Scientist: A valine just after a proline, in a helix of an MmcQ/YjbR family DNA-binding protein, is the landmark of our site. That protein is the target, and the binder is a nanobody.

The target sequence is: MPPRALSRVRKLCLALPEAHEVEAWGEPTFRVRNKLFAMYADANNHHGGGRPAVWCKAAPVNQELLVRAAPERYFVPPYVGPSGWVGVYVDGSADWSELEDLLRDGYLLAAPPKLRALLDAPVSPGRKTRPLSRARKTR

The starting nanobody is: QLQLVESGGGLVQAGGSMRLSCAASGSLSGYVVGWHRQAPGKQRELVAAILGHVTGYWDSVKGRFTISRDNTKNTVYLQMNSLKVEDTAVYYCARSVRGFSGFDYWGQGTQVTVSS

Here is the predicted structure of the unmutated complex.
């Protein structure tokens, strides 16, 4: 039987539009349109120090915030860490509501615009950003 | 389009305290909200951020500033204690957007001036 943590991670990841699971490197990985957004690292993974974890695709600022705020729960995973990914321990102290948010955010970073729109349907017109050029006025 | 409005800035003596508010026209739940500041002639810098109940602080303010939020009012707060003249800046509230290119929605800013 799969660990309870893995079963919960699967449920959260596979509920996302077109998300699918592929085993890679001996670990369950979760993808959308062939882009990886999460990986489950079980307790025997040498990078996890005996604790099960999920490696979540994230923005660099989110990685910095989470690891700075709670290094006992979040870490910089190897290989993908320089790209902003965050490792999240899913042992008995896990916050599954936060993990669901992180997995959704990682999915949104990997998914094409059409699929992102299915999850994020604000009523406001277009955001778009500016930012860059359009966010306006502070820049 | 989401709007963010900062308030609570003003003049304060060094060593004093001040609380800034950032009121949003829409939900902040599920988004990173950050307080940034820009002193004259300096680059804008992130000083505190919140995601859910996770909070983070950058070294210049750690131990003196506290970020919090009230989801029922769509408002994020920055409590600033033990203020120093170096904390003088325009303070901006910003929210991230899914698809993470950093912070895409910004308020107009509120001036904080710390006198010696």
């Amino acid at each position: 039987m799969p660990p309870r943590a893995l079963s919960r991670v699967r449920k959260l990841c596979l509920a996302l539009p077109e998300a699918h699971e592929v085993e890679a490197w001996g670990e369950p990985t979760f993808r959308v349109r062939n882009k990886l957004f999460a990986m489950y690292a079980d307790a025997n993974n040498h990078h996890g120090g005996g604790r099960p974890a999920v490696w979540c695709k994230a923005a660099p600022v989110n990685q910095e915030l989470l690891v700075r705020a709670a290094p006992e729960r979040y870490f910089v995973p190897p290989y993908v860490g320089p790209s902003g990914w965050v490792g999240v321990y899913v042992d008995g102290s896990a916050d599954w509501s936060e993990l669901e948010d992180l997995l959704r955010d990682g999915y949104l970073l990997a998914a094409p615009p059409k699929l992102r729109a299915l999850l994020d349907a604000p009523v406001s017109p277009g955001r778009k950003t500016r930012p860059l050029s359009r966010a306006r006025k502070t820049r | 389009q989401l709007q963010l409005v900062e308030s609570g800035g003003g003049l304060v003596q060094a060593g004093g305290s001040m609380r800034l508010s950032c009121a949003a026209s829409g939900s902040l739940s599920g988004y990173v909200v950050g307080w940034h500041r820009q002193a004259p002639g300096k680059q804008r810098e992130l000083v505190a951020a919140i995601l859910g109940h996770v909070t983070g602080y950058w070294d210049s303010v750690k131990g003196r500033f506290t970020i919090s939020r009230d989801n029922t009012k769509n408002t994020v707060y920055l409590q600033m204690n033990s203020l120093k003249v170096e904390d003088t800046a325009v303070y901006y509230c910003a929210r991230s957007v899914r698809g993470f290119s950093g912070f895409d929605y910004w308020g107009q800013g509120t001036q904080v001036t710390v006198s010696s």

Colleague: Every structure and every verdict on binding here is computed, not measured. Numbering runs sequentially along each chain, with no antibody scheme.

Scientist: The first step changes the binder's tryptophan 58 to lysine, in CDR2. Is that a better binder than the start?

Colleague: No, it's predicted to be a poorer one. A broad aromatic ring gives way to a flexible, positive chain. Neither version has a reliable placement on the target, so I can't point to a lost contact.

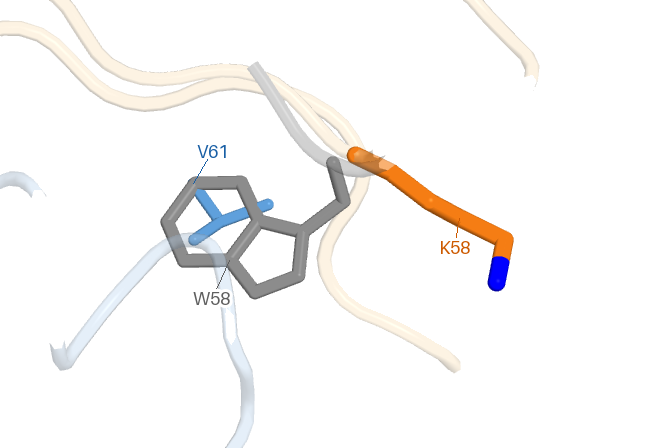
Tryptophan 58 to lysine near target Val61, with the old side chain gray, the new one orange and the target's residues blue. In every panel, a dashed line is a polar contact in that particular model; the text follows the consensus of the predictions, so the two can differ.

Scientist: Before I order glycine 99 to leucine, in CDR3, does it hurt binding?

Colleague: Yes, predicted binding suffers. Leucine adds bulk and restricts a backbone that glycine leaves free to turn. That may matter in this loop, though the docking remains uncertain.

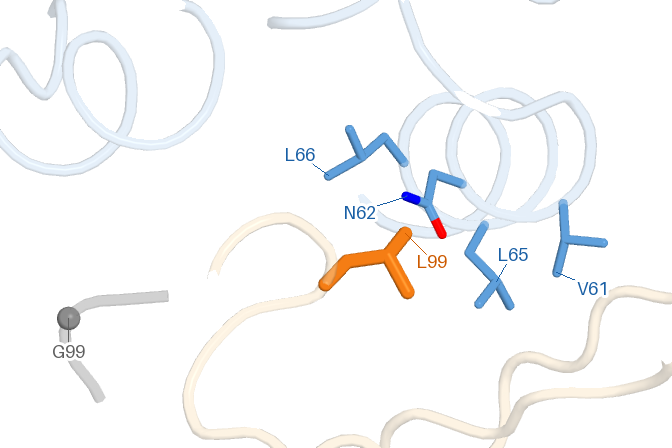
Glycine 99 to leucine, with target Val61, Asn62, Leu65 and Leu66.

Scientist: Would tryptophan 58 to aspartate be a step backward?

Colleague: Yes, modelled binding worsens, again without a trustworthy arrangement. Since either charge does worse here, I suspect the loss of the ring matters more than the sign.

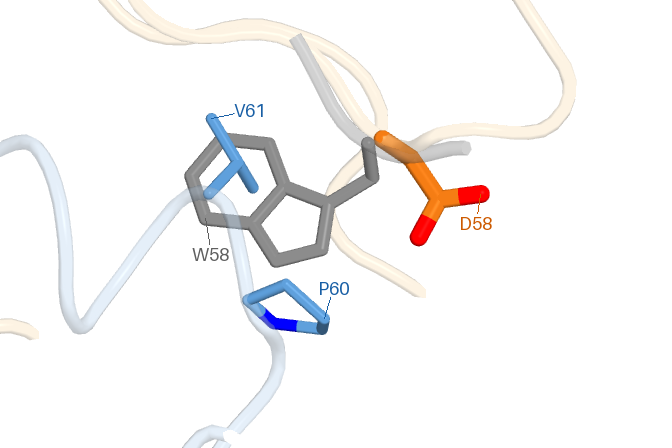
Tryptophan 58 to aspartate, with target Pro60 and Val61.

Scientist: Does histidine 53 to aspartate, in CDR2, make a better binder?

Colleague: No, a poorer one is expected. A mostly neutral ring that can donate hydrogen bonds becomes a short acid, but the complex is too ill-defined to show why that costs anything.

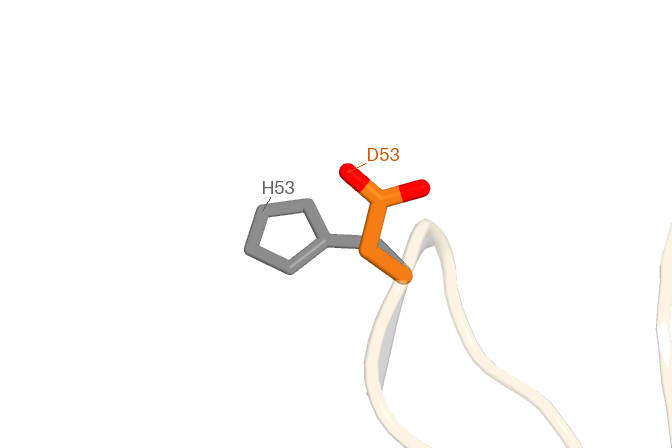
Histidine 53 to aspartate, with no target residue near enough to draw.

Scientist: Does alanine 49 to leucine, also in CDR2, do any harm?

Colleague: Yes, computed binding weakens. The larger side chain might crowd its neighbors, although I have no dependable contacts to support that.

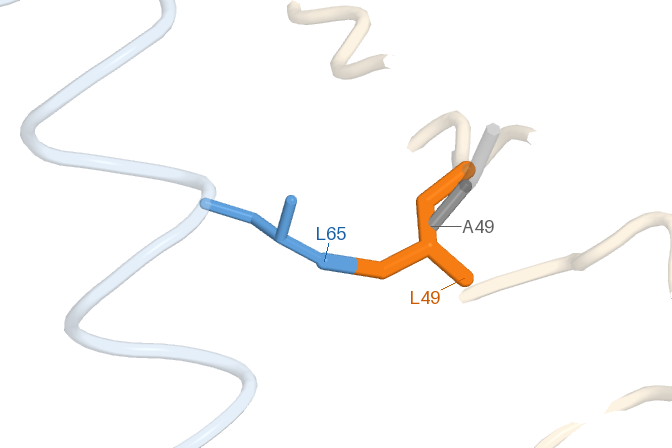
Alanine 49 to leucine, with target Leu65.

Scientist: Would leucine 51 to valine, in the same loop, set us back?

Colleague: Yes, predicted binding worsens. Valine is still hydrophobic, but it is shorter and branches closer to the backbone. Reach could matter, though neither version settles clearly onto the target.

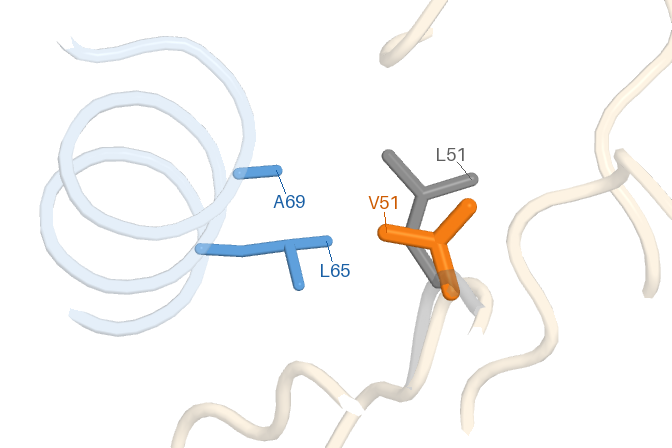
Leucine 51 to valine, with target Leu65 and Ala69.

Scientist: Does tryptophan 58 to proline beat the best design so far?

Colleague: No, it's modelled as a poorer binder. Proline removes the aromatic surface and a backbone hydrogen bond donor. With the placement unresolved, I can't separate those effects.

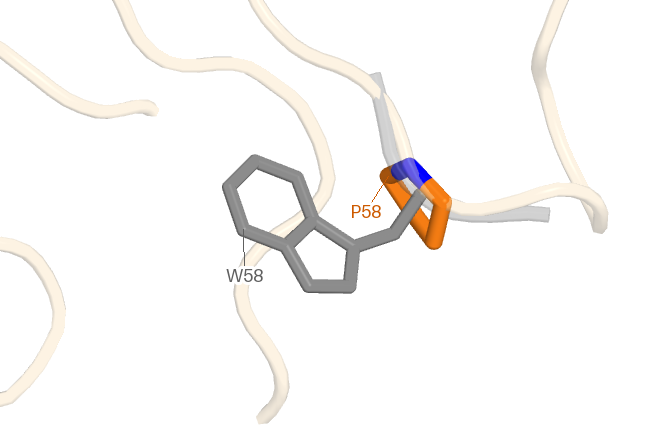
Tryptophan 58 to proline, with no target residue close enough to show.

Scientist: If I order arginine 98 to glutamate, in CDR3, should I expect binding to suffer?

Colleague: Yes, the prediction is that it does. Reversing the charge could be unwelcome near the target's acidic residues, but that is an inference without a firm geometry.

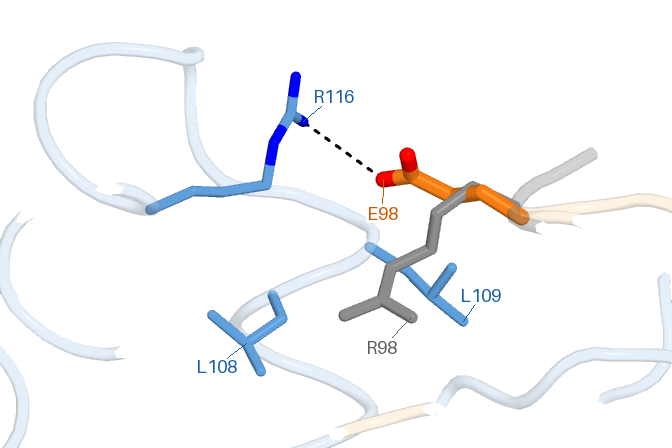
Arginine 98 to glutamate, with target Leu108, Leu109 and Arg116.

Scientist: Would tryptophan 58 to asparagine lose ground?

Colleague: Yes, computed binding worsens, and the docking is still unclear. A neutral amide does not replace tryptophan any more than lysine, aspartate or proline does, which suggests the large ring is useful. The start remains the best design so far.

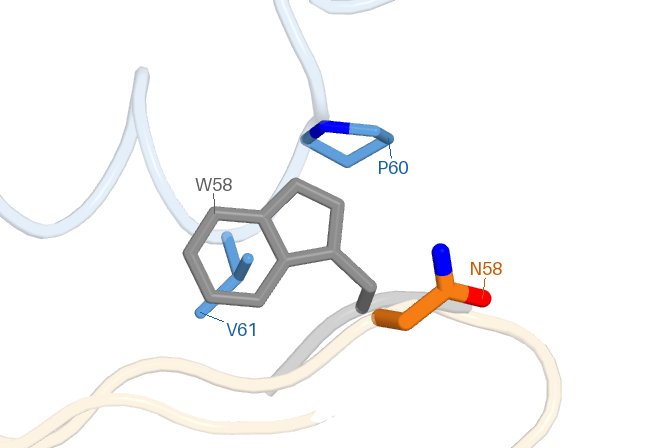
Tryptophan 58 to asparagine, with target Pro60 and Val61.

Scientist: Is the version with aspartate 104 to glutamate, in CDR3, a better binder?

Colleague: Yes, it's predicted to be better, and we carry it forward. The charge is unchanged and the side chain is one carbon longer. The nanobody now has a credible placement, yet its Glu104 makes no consistent contact with the target, so contacts don't explain the gain. An effect on loop shape is possible.

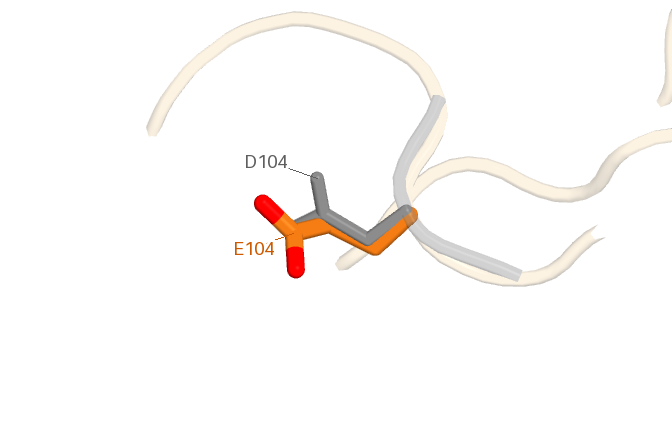
Aspartate 104 to glutamate, with no target residue within drawing range.

Scientist: Before glycine 102 to arginine goes on the order sheet, does it hurt binding?

Colleague: Yes, predicted binding suffers badly. In the best design so far, this CDR3 glycine just grazes target Val61. With arginine, the nanobody loses its defined placement. A long, charged side chain probably fits poorly beside that hydrophobic residue.

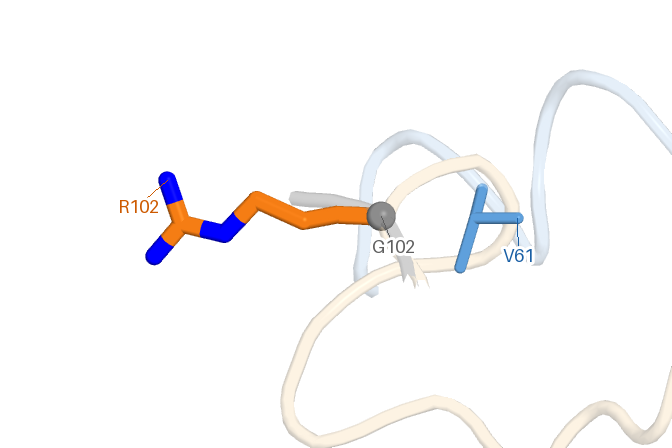
Glycine 102 to arginine, with target Val61.

Scientist: Would arginine 98 to asparagine be a step backward?

Colleague: Yes, a large one in the predictions. The binder's Arg98 forms a salt bridge with target Asp105 and lies against target Leu108 and Leu109. Arginine suits such a mixed surface, with a charged tip on a long hydrocarbon stem. Asparagine has neither, which may be why the variant has no reliable docking.

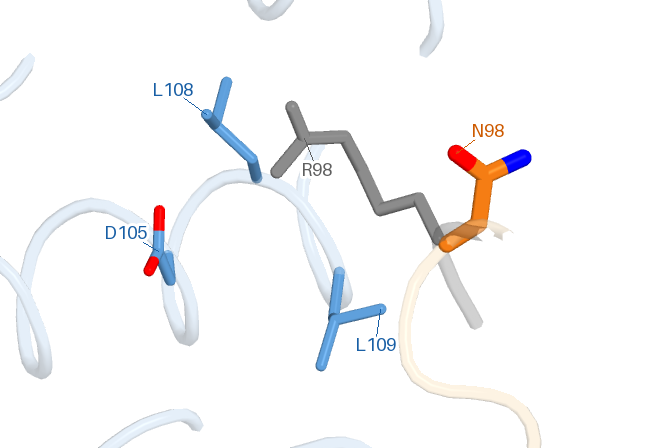
Arginine 98 to asparagine, with target Asp105, Leu108 and Leu109.

Scientist: Does glycine 99 to isoleucine improve on the best design so far?

Colleague: No, it's expected to be a far poorer binder. The glycine brushes target Ala59, Pro60 and Leu109, and with isoleucine the arrangement becomes uncertain. Together with the earlier leucine, this suggests a need for smallness or flexibility, even among hydrophobic neighbors.

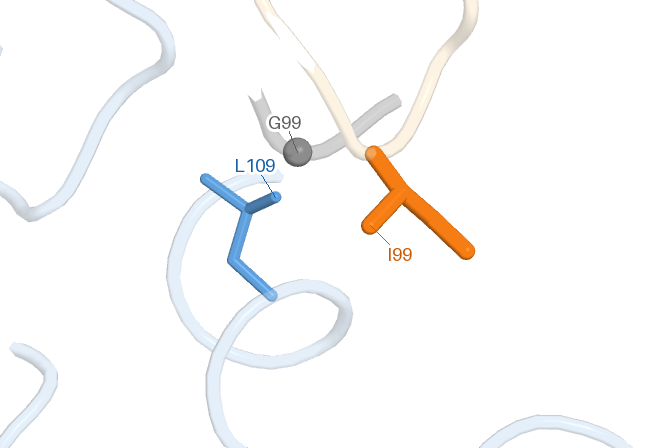
Glycine 99 to isoleucine, with target Leu109.

Scientist: Does glycine 52 to arginine, in CDR2, hurt binding?

Colleague: No, it's predicted to help greatly, and it stays. The glycine has no lasting contact, whereas arginine makes salt bridges with target Glu98, Asp101 and Asp105 and also rests against that Asp101. These acids lie on successive turns of a helix, so one long, positive side chain can reach across them, which probably accounts for the gain.

Elsewhere, binder Ser101 now sits against target Pro60. Binder Arg98 no longer bridges to target Asp105 and comes near target Arg116, a potentially repulsive pairing.

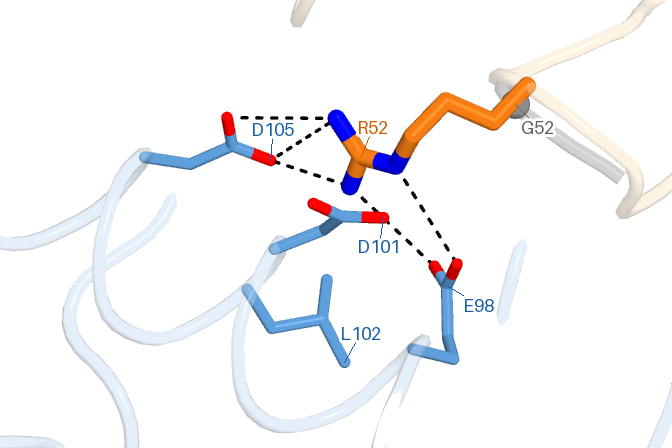
Glycine 52 to arginine, with target Glu98, Asp101, Leu102 and Asp105.

Scientist: Would arginine 98 to serine together with phenylalanine 103 to glycine, both in CDR3, set us back?

Colleague: Yes, modelled binding worsens sharply. Binder Arg98 leans on target Leu108 and Leu109, and binder Phe103 covers target Val61. Neither small replacement keeps a steady contact, and binder Ser101 loses its packing against target Pro60. Lost packing seems to outweigh any relief from repulsion near target Arg116, but I can't divide the cost between the substitutions.

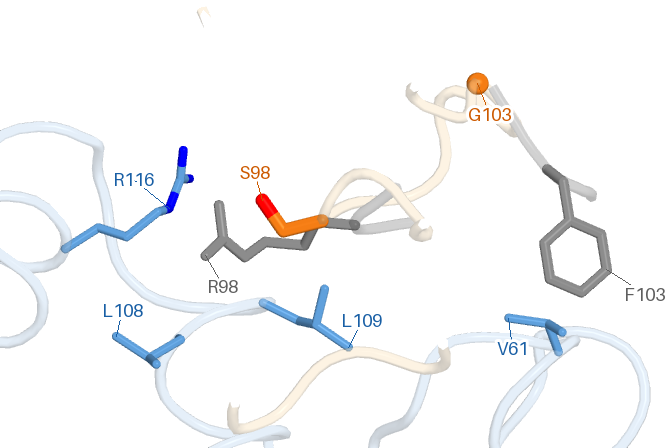
Arginine 98 to serine and phenylalanine 103 to glycine, with target Val61, Leu108, Leu109 and Arg116.

Scientist: Do glycine 56 to alanine, in CDR2, and valine 97 to aspartate, in CDR3, together make a better binder?

Colleague: Yes, it's computed to be better, and both are kept. The glycine only skims target Leu65, while alanine, with its added methyl group, nestles against target Arg68 and Ala69. The valine has no stable target contact, and aspartate only brushes target Ala59. The new packing is a plausible cause, but neither substitution appears alone, so the credit belongs to the pair.

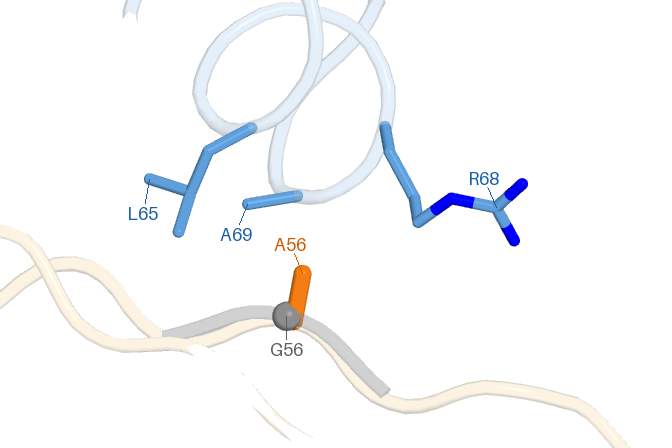
Glycine 56 to alanine, with target Leu65, Arg68 and Ala69.

Scientist: Before I order phenylalanine 100 to leucine, in CDR3, does it cost any binding?

Colleague: No, it's essentially neutral in the predictions. The ring lies against target Pro60 and Ser83, whereas leucine makes only glancing contact with target Ala59 and Pro60. The lighter contact doesn't explain the tie, though a smaller hydrophobic group may be enough here. The best design so far keeps phenylalanine.

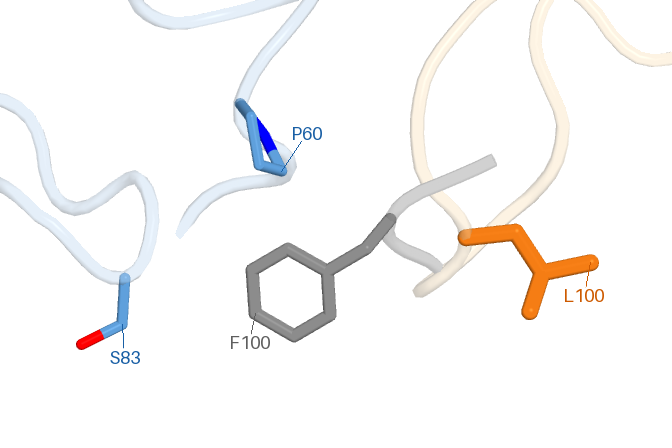
Phenylalanine 100 to leucine, with target Pro60 and Ser83.

Scientist: Would arginine 52 to asparagine with glycine 99 to leucine be a step backward?

Colleague: Yes, predicted binding becomes much worse. Asparagine still rests on target Asp101, but the salt bridges to the acidic patch are gone. Leucine trades glycine's light touch on target Ala59 and Pro60 for one on target Leu109, and binder Gly30 loses its backbone hydrogen bond to target Asn62. The missing charge probably matters, but leucine alone also does worse in the starting design, so both may contribute.

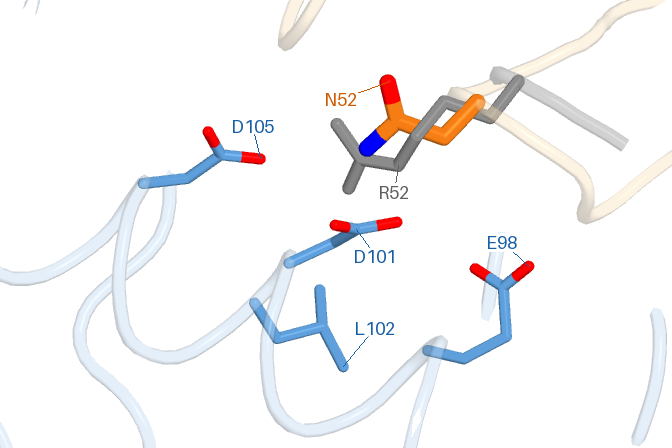
Arginine 52 to asparagine, with target Glu98, Asp101, Leu102 and Asp105.

Scientist: Which design ranks best overall?

Colleague: The one combining aspartate 104 to glutamate, glycine 52 to arginine, glycine 56 to alanine and valine 97 to aspartate. It is predicted to bind far better than the start, with a confidently modelled interface.

Its sequence is: QLQLVESGGGLVQAGGSMRLSCAASGSLSGYVVGWHRQAPGKQRELVAAILRHVTAYWDSVKGRFTISRDNTKNTVYLQMNSLKVEDTAVYYCARSDRGFSGFEYWGQGTQVTVSS

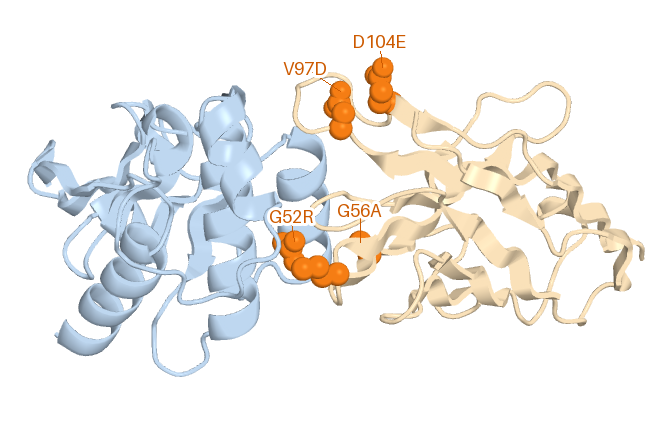
The whole final complex, with the target pale blue, the binder pale orange and the side chains that differ from the start as orange spheres.

Scientist: So what does this target want from a binder?

Colleague: The predictions favor a long, positive side chain at binder position 52, facing target Glu98, Asp101 and Asp105. Next to it, binder His53 hydrogen bonds to target Asp95 and lies against target Glu98.

They also favor hydrophobic cover over the target helix carrying Val61, Asn62, Leu65 and Leu66, supplied by binder Val32, Leu51, Val54 and Phe103. Binder Ser96 adds packing on target Val61, and the backbone of binder Gly30 bonds to target Asn62. Further along, binder Ala56 meets target Arg68 and Ala69, and the ring of binder Trp58 lies against that same arginine. In CDR3, Arg98 reaches target Leu109, while position 100 accepts phenylalanine or leucine beside target Pro60. Glutamate is preferred to aspartate at binder position 104, for no reason the contacts reveal.

On the binder, the predictions argue against bulky replacements for Gly99, Gly102 or Ala49, against shortening Leu51 or Arg98, against an acid at position 53, and against giving up the aromatic ring of Trp58.